# Mutations in a minibinder for HypA

The target is the bacterial hydrogenase maturation factor HypA.

Target sequence: MHEISLIESVVALVEDERRKQDFSRVRMIRLRLGALGHAEPEALRFCFDAVTRGTIAEGARLDIDIVLGEGWCSSCSRTVPLEERFAACPICGNAPVQMTAGDELRVAEMEVE

Starting binder, 63 residues: MKALFVFDEEGRPPILIFRDEEKDTFDIEVFDYIDGIRILKSYNRYYRKDVPEEYRELVEILL

The two are predicted to dock like this:
């Protein structure tokens, strides 16, 4: 499952930072989820609960922020926001805009104790 | 100890904020990753009332 691999990467980041800072518990993780990606928030939450069981991240609050993608509009010679793949440029209306970002998940913040 | 990691957003370096609950102080480290190695760019310690405005919303997460 695509979401389980993503959450496994999140937990790996937690463990890497734990080795550096020696914290004992994760209280909250905020993820930024690109709107143009294929991961589903509810699946991410399910995978998070399963993968974190028995780890220092068990019981942490998972906040998922959906963020707009970006694309290059050759007509405007600029980067524009994209809500969905293959959308027209929101500025000039020409399509398709070349997607340049917005299909990945990353950890934005982590609160620990 | 309470801490907040804020990872790199476009145009900003990553930040680590530690709260010392006994002293009510905040250590703010700004750092970068070069080839996977964490490099400290700055370190400052503030009492709560002295935290620069740019970090105040982040510090509130740790309160």
């Amino acid at each position: 499952m695509h979401e389980i691999s993503l959450i496994e990467s999140v937990v790996a980041l937690v463990e890497d930072e734990r080795r550096k800072q020696d914290f004992s518990r994760v209280r909250m993780i905020r993820l930024r989820l690109g709107a143009l990606g294929h991961a589903e928030p509810e699946a991410l939450r399910f995978c998070f609960d399963a993968v974190t069981r028995g780890t220092i991240a068990e019981g942490a609050r998972l906040d998922i922020d959906i963020v707009l993608g970006e694309g290059w509009c050759s007509s405007c010679s600029r980067t524009v926001p994209l809500e969905e793949r293959f959308a027209a440029c929101p500025i000039c209306g020409n399509a398709p805009v070349q997607m340049t970002a917005g299909d990945e998940l990353r950890v934005a913040e982590m609160e620990v104790e | 100890m309470k801490a907040l990691f804020v990872f790199d957003e476009e145009g900003r370096p990553p930040i680590l904020i530690f709260r010392d609950e006994e002293k009510d102080t905040f250590d703010i480290e700004v750092f970068d990753y070069i080839d996977g190695i964490r490099i400290l760019k700055s370190y400052n310690r503030y009492y709560r009332k002295d935290v620069p405005e740019e970090y105040r919303e982040l510090v509130e997460i740790l309160l």

All structures and binding changes described here are computational predictions, and none has been confirmed by measurement.

## Glu57Lys and Leu58His

Is Glu57Lys with Leu58His predicted to harm binding relative to the starting design?

Result: No, the pair is predicted to be advantageous. The starting design has no reliable placement on the target, whereas this candidate does. Both mutations lie in the binder's helix, where His58 hydrogen-bonds to target Glu109 and Lys57 makes no lasting target contact. Histidine offers an acidic partner a hydrogen bond that leucine cannot, which may help settle the complex, though neither mutation is tested alone. Both carry forward, and this candidate becomes the reference, meaning the best design so far.

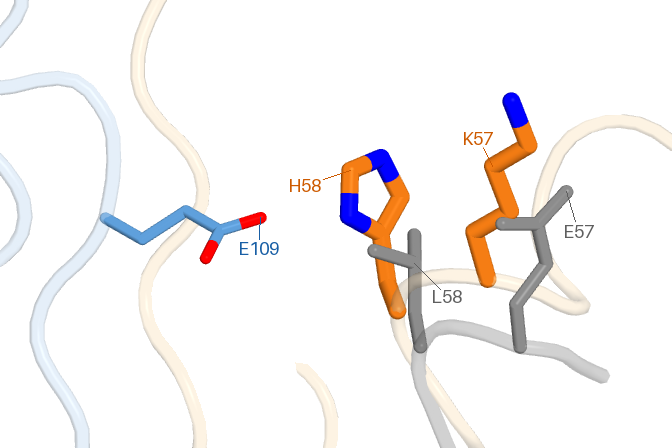
Leu58His and Glu57Lys are shown with target Glu109, with old side chains in gray, new ones in orange and target residues in blue. Here and below, any dashes link polar atoms that lie close in one sampled model; a bond that most other predictions lack is treated as absent in the text.

## Phe5Ile and Arg38Tyr

With Phe5Ile and Arg38Tyr in the binder, would the modelled complex be more or less stable?

Result: Much less stable in the prediction. Phe5, on the binder's first strand, rests against target Glu17, Gln21, Phe23, Met110 and Val112, and its backbone hydrogen-bonds to that of Met110. Binder Arg38, on the fourth strand, forms a salt bridge with target Glu17 and hydrogen bonds to Gln21 and the Lys20 backbone. The candidate has no dependable placement. Losing the ring, the charge or both could be responsible, and the reference stays.

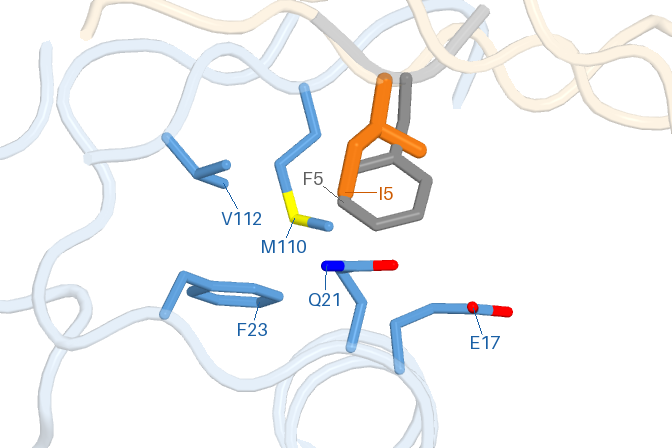
Phe5Ile is overlaid on the earlier design's pose, beside target Glu17, Gln21, Phe23, Met110 and Val112.

## Phe5Trp

What is the predicted binding consequence of Phe5Trp?

Result: Greatly reduced binding is predicted. This lone mutation keeps an aromatic ring, yet the binder no longer docks convincingly. Phe5 sits between the target's helix and the strand bearing Met110 and Val112. The larger indole of tryptophan probably cannot fit there without disturbing the backbone pairing. The reference keeps Phe5.

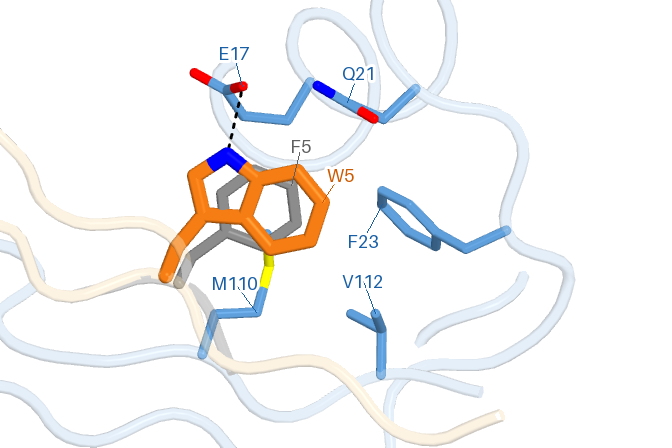
Phe5Trp is shown with target Glu17, Gln21, Phe23, Met110 and Val112.

## Lys2Arg and Phe7Val

Is the candidate with Lys2Arg and Phe7Val expected to outperform the reference?

Result: No, it is predicted to underperform by a wide margin. Binder Phe7, further along the first strand, contacts target Leu13, Glu17, Val107, Ala108 and Met110 and pairs its backbone with Ala108. Valine would cover much less of this largely hydrophobic patch. Binder Lys2 lies near the like charge of target Arg27, a repulsion arginine would preserve. The lost ring is the likelier reason that no reliable pose emerges, but that is an inference. Neither mutation is kept.

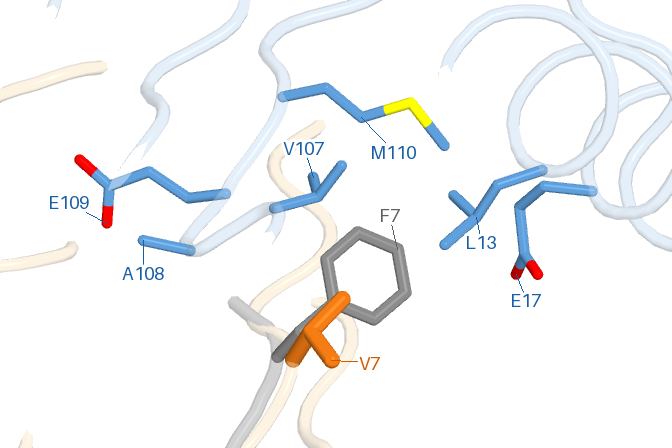
Phe7Val is shown with target Leu13, Glu17, Val107, Ala108, Glu109 and Met110.

## Leu4Arg and Arg38His

Are Leu4Arg and Arg38His together predicted to be deleterious?

Result: Yes, predicted binding is worse. Binder Leu4 lies on the first strand against target Glu111. An arginine might seem a natural partner for that glutamate, but the candidate finds no trustworthy placement. Histidine at binder position 38 is also shorter than arginine and usually uncharged, so it is unlikely to keep the salt bridge to target Glu17. The two effects cannot be separated, and the reference stands.

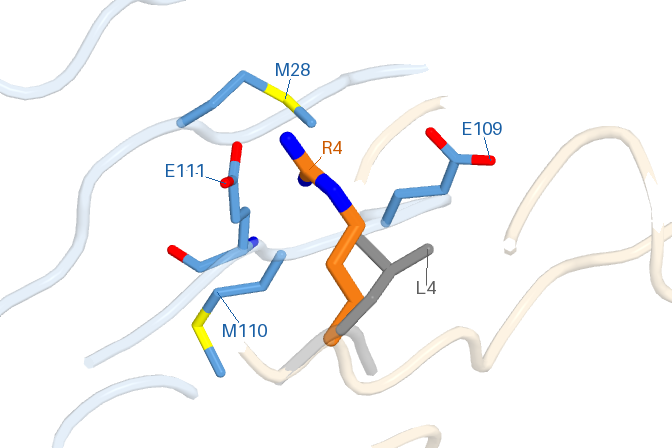
Leu4Arg is overlaid on the earlier design's pose, beside target Met28, Glu109, Met110 and Glu111.

## Phe5Arg and Leu62Asp

Would Phe5Arg and Leu62Asp make the modelled complex more or less stable?

Result: Far less stable, by prediction. Arg5 would bring a charge to the site where the binder's ring meets target Phe23, Met110 and Val112. Leu62, in the binder's helix, leans on target Glu111, so aspartate would set one acid beside another. Either could explain why the model cannot place this candidate with confidence, and both are dropped.

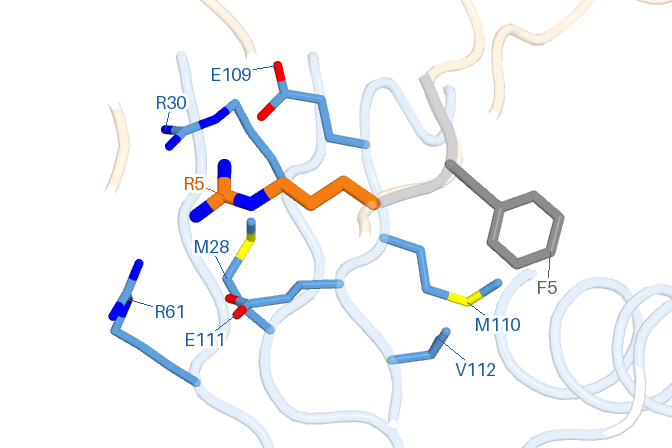
Phe5Arg is overlaid on the earlier design's pose, with target Met28, Arg30, Arg61, Glu109, Met110, Glu111 and Val112 drawn.

## Leu4Met

What does Leu4Met do to predicted binding?

Result: It sharply reduces predicted binding. Methionine is hydrophobic and close to leucine in size, yet the binder loses its defined placement. Leu4's contact with target Glu111 does not explain so large an effect. Its branched shape may help hold the binder's first strand in position. The reference retains Leu4.

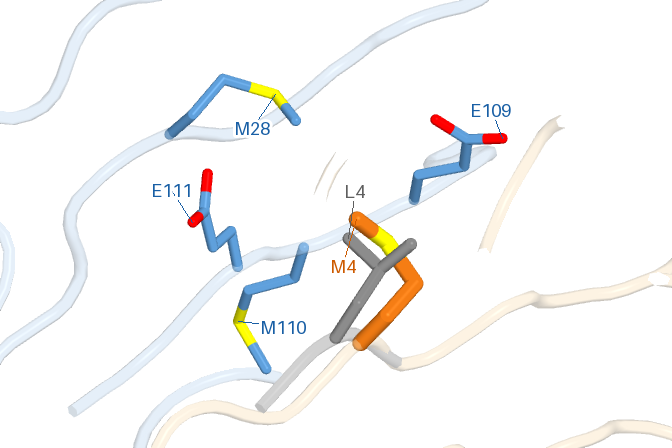
Leu4Met is shown with target Met28, Glu109, Met110 and Glu111.

## Leu4Ser and Arg38Lys

Is it fair to say that Leu4Ser with Arg38Lys beats the reference in predicted binding?

Result: No, the candidate is predicted to underperform. Ser4 trades leucine's contact with target Glu111 for a hydrogen bond to the Met110 backbone. Lys38 loses arginine's salt bridge and hydrogen bonds, and sits near the like charge of target Lys20.

Elsewhere, binder Met1 and Ala3 reach target Phe23, and Phe7 gains a backbone hydrogen bond to Arg106. However, binder Phe5 and Leu16 leave target Gln21, and Phe7 leaves Glu17. A looser hold on the target's helix may outweigh the gains. The reference is unchanged.

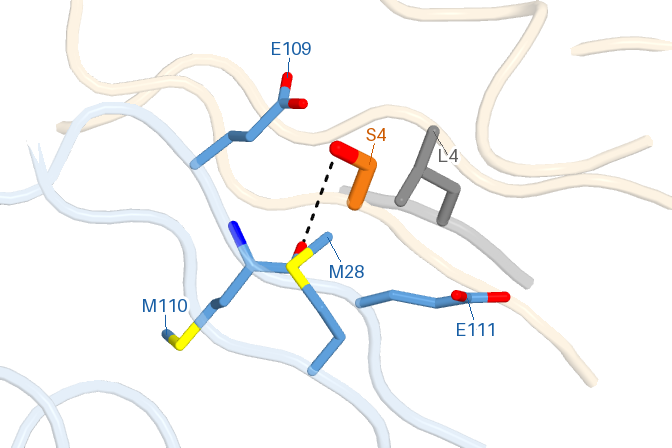
Leu4Ser is shown with target Met28, Glu109, Met110 and Glu111.

## Leu4Tyr and Ile61Leu

Is the combination of Leu4Tyr and Ile61Leu expected to harm binding?

Result: Yes, it is predicted to be strongly deleterious. Ile61, in the binder's helix, only grazes target Met28, Glu109 and Glu111, and leucine is a modest change. Tyrosine puts a bulky ring where binder Leu4 meets Glu111. The absence of a reliable pose fits the poor showing of the other Leu4 replacements, though Leu61 may contribute. Neither is kept.

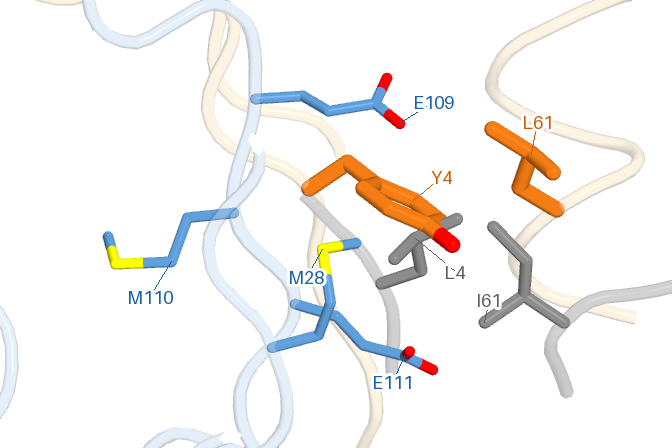
Leu4Tyr and Ile61Leu are shown with target Met28, Glu109, Met110 and Glu111.

## Pro14Tyr

If Pro14Tyr enters the binder, is the modelled complex more or less stable?

Result: Much more stable in the prediction. Position 14 is on the binder's second strand, and neither proline nor tyrosine there keeps a consistent target contact. The changes appear elsewhere. Binder Phe7 gains contact with target Glu109 and leaves Glu17, while Asp8 gains a backbone hydrogen bond to Arg106. Binder Tyr33 loses its contacts with target Glu17 and Lys20, and Arg38 now sits near the like charge of Lys20.

These shifts do not clearly account for so large a gain. Proline lacks a backbone hydrogen-bond donor and often disrupts sheets, so tyrosine may steady the binder's own fold. This candidate becomes the reference.

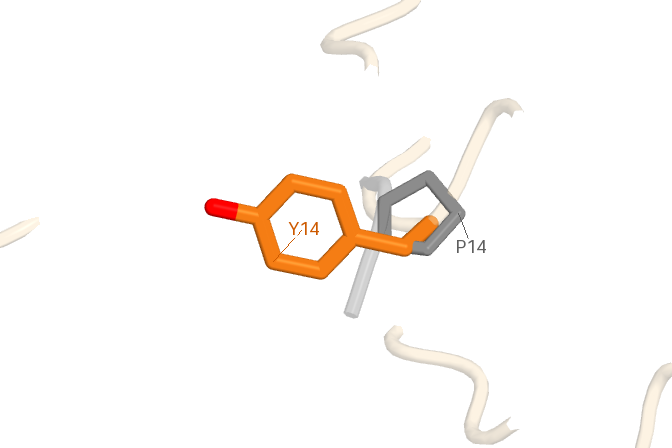
Pro14Tyr is shown with no target residue close enough to be drawn.

## Gly11Leu and Pro13Gly

How do Gly11Leu and Pro13Gly affect predicted binding?

Result: Predicted binding falls steeply. Both lie in the loop after the binder's first strand, where Gly11 brushes target Leu13 and Pro13 rests on target Glu17. Glycine permits backbone angles that leucine resists, while proline stiffens a loop that glycine would loosen. The pair may therefore distort the turn, which would explain why no credible pose remains. Both are discarded.

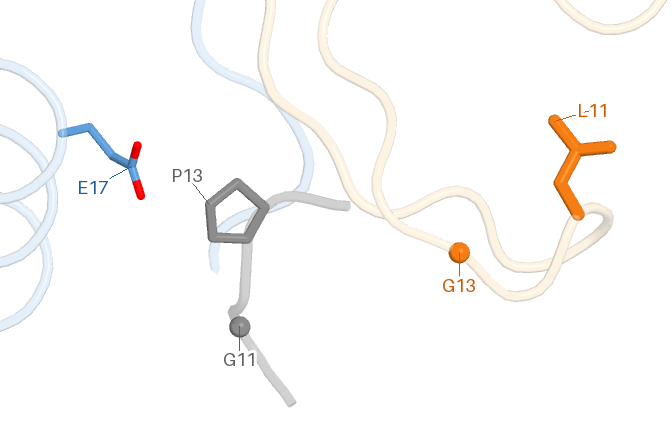
Pro13Gly and Gly11Leu are overlaid on the earlier design's pose, beside target Glu17.

## Ala3Met and Ile61Lys

Does the candidate with Ala3Met and Ile61Lys outperform the reference in predicted binding?

Result: No, its predicted performance is about on par. Met3, on the binder's first strand, keeps alanine's backbone pairing with target Val112 and adds packing against Gln21, Phe23 and Val112. Lys61 replaces isoleucine's glancing contacts with packing and a salt bridge to target Glu109, but also approaches the positive target Arg30. The gains and the repulsion may cancel. The reference stays.

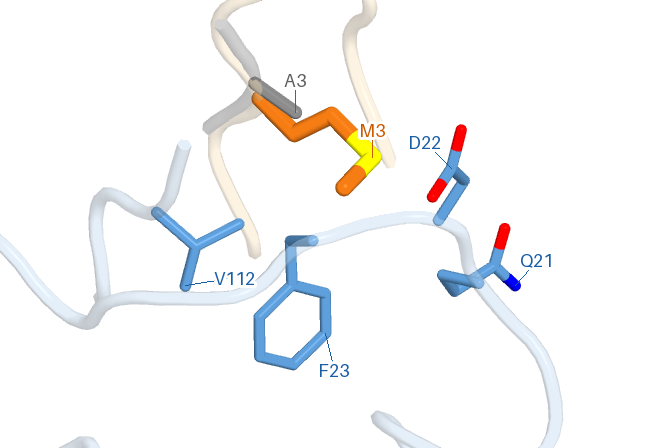
Ala3Met is shown with target Gln21, Asp22, Phe23 and Val112.

## Phe7Trp and Ile61Glu

Are Phe7Trp and Ile61Glu predicted to be deleterious?

Result: Yes, predicted binding is weaker. The binder adopts a different pose. Trp7 contacts target Leu6, Val10, Arg106 and Val107 and hydrogen-bonds to the Val107 backbone, giving up phenylalanine's pairing with Ala108 and its packing against Leu13 and Met110. Binder Glu61 only skims target Glu109, another acid. The larger ring may not fit the original site, though the added charge could also drive the shift. Neither mutation is retained.

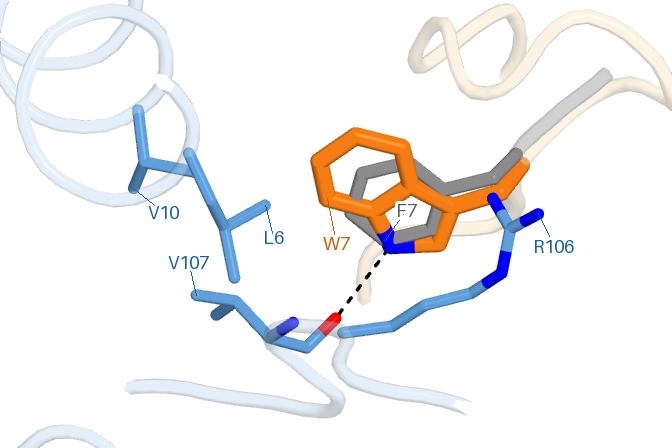
Phe7Trp is shown with the old binder overlaid on the new pose, beside target Leu6, Val10, Arg106 and Val107.

## Tyr47Asp

Would Tyr47Asp leave the modelled complex more or less stable?

Result: About equally stable, as predicted by the model. Position 47, on the binder's fourth strand, has no persistent target contact as tyrosine or aspartate. That probably explains why such a marked chemical change matters so little. The reference keeps Tyr47.

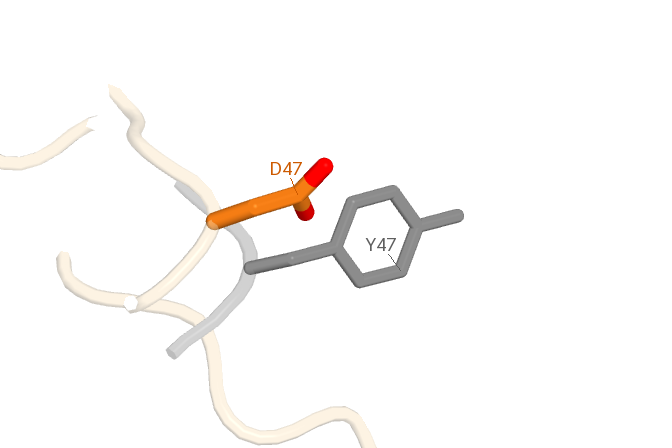
Tyr47Asp is shown with no target residue near enough to be drawn.

## Phe5Leu and Pro13Gln

What is the expected binding consequence of Phe5Leu with Pro13Gln?

Result: Predicted binding is greatly reduced. Leu5 keeps the backbone pairing and packing with target Met110 but loses Glu17, Gln21, Phe23 and Val112. Binder Gln13 loses proline's contact with Glu17. Binder Tyr14 and Tyr33 now touch target Leu13 and Ala3 reaches Phe23, while Phe7 and His58 both lose target Glu109.

Leucine seems too small to span the site that phenylalanine fills, though the loop mutation may share responsibility. The reference is unchanged.

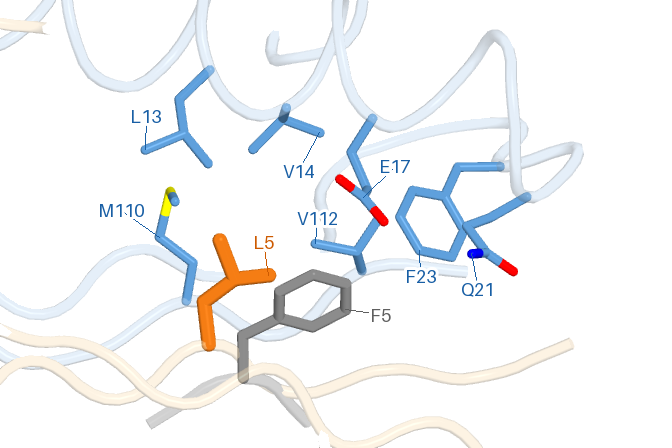
Phe5Leu is shown with target Leu13, Val14, Glu17, Gln21, Phe23, Met110 and Val112.

## Arg38Gln and Arg56Leu

Is the candidate with Arg38Gln and Arg56Leu expected to outperform the reference?

Result: Yes, it is predicted to bind better. Gln38 makes no regular target contact, shedding both arginine's salt bridge to target Glu17 and its proximity to the positive Lys20. Position 56, in the binder's helix, has no stable target contact before or after. Elsewhere, binder Met1 gains packing against target Gln21, Phe7 against Glu17, and Ile61 against Met28.

Relief of repulsion may let the binder settle closer, or leucine may stabilize its helix, but neither mutation is isolated. The salt bridge is evidently dispensable here, so its loss alone may not explain the earlier results at position 38. Both mutations carry forward in the new reference.

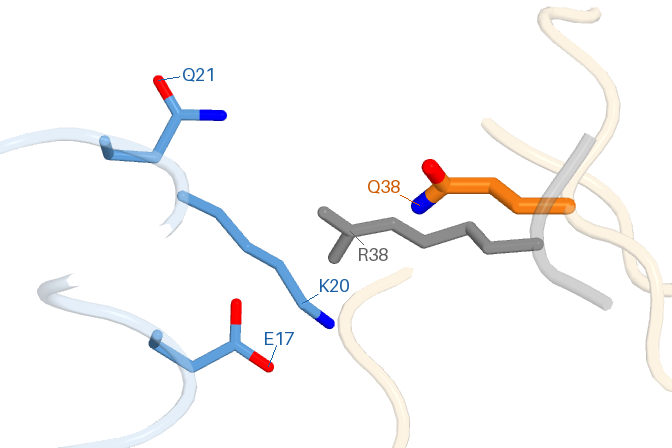
Arg38Gln is shown with target Glu17, Lys20 and Gln21.

## Lys2Ser and Ile61Lys

Is Lys2Ser with Ile61Lys predicted to harm binding?

Result: Yes, the pair is predicted to be deleterious. Binder position 2 touches the target only lightly, at Glu111 and Val112 as lysine and at Val112 and Glu113 as serine. Lys61 again forms a salt bridge with target Glu109 near Arg30, but gives up isoleucine's packing against Met28 and Glu111. Binder Met1 also loses target Gln21 and Phe23. The lost packing may outweigh the salt bridge, and the reference stays.

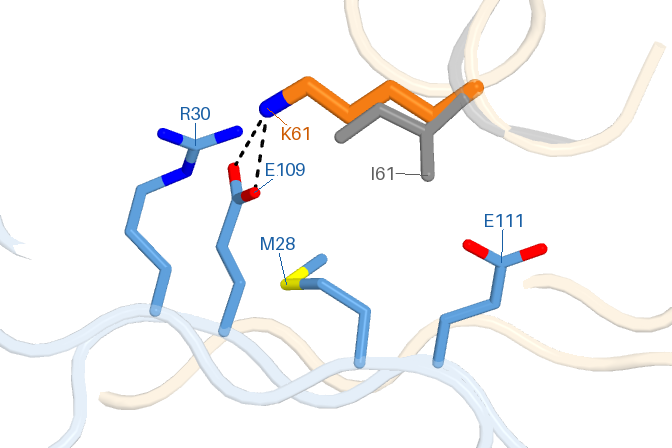
Ile61Lys is shown with target Met28, Arg30, Glu109 and Glu111.

## The best design

The best design carries Pro14Tyr, Arg38Gln, Arg56Leu, Glu57Lys and Leu58His. It is predicted to bind far better than the starting design, and its interface is modelled with confidence.

Final sequence: MKALFVFDEEGRPYILIFRDEEKDTFDIEVFDYIDGIQILKSYNRYYRKDVPEEYLKHVEILL

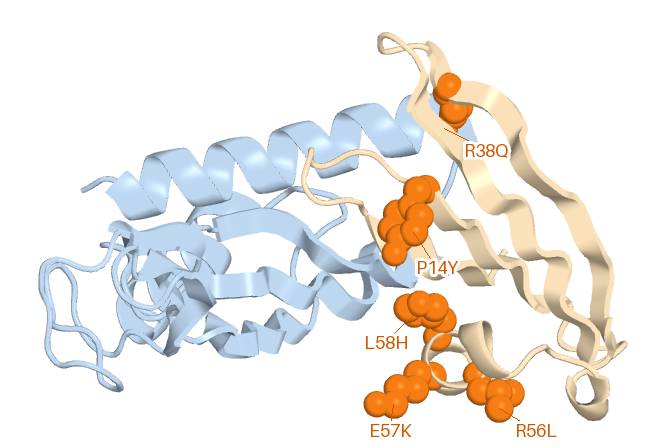
The whole final complex is shown with the target in pale blue, the binder in pale orange and side chains that differ from the start as orange spheres.

## What HypA wants from a binder

The predictions favor a binder strand that pairs with the target's C-terminal strand. Backbone hydrogen bonds link binder Ala3 to target Val112, Phe5 to Met110, Phe7 to Ala108, and both Phe7 and Asp8 to Arg106. Phenylalanine is preferred at binder positions 5 and 7, where the rings bridge that strand and the target's helix. Every candidate with a smaller, larger or charged residue at either position fares worse, although only Phe5Trp is tested alone.

Around this core, the models favor binder Leu4 and Leu62 against target Glu111, Ile61 against Met28 and Glu111, and His58 as a hydrogen-bond partner for Glu109. Binder Met1 covers target Gln21 and Phe23, and the loop does best with Gly11 and Pro13 intact. Off the interface, tyrosine is strongly preferred to proline at binder position 14, and neutral Gln38 is favored in combination with Leu56.

The predictions argue against replacing Leu4, even conservatively, and against trading packing for a salt bridge. Candidates that introduce an acid near target Glu109 or Glu111, or a positive charge near Arg30, bring no predicted gain, though each also carries a second mutation.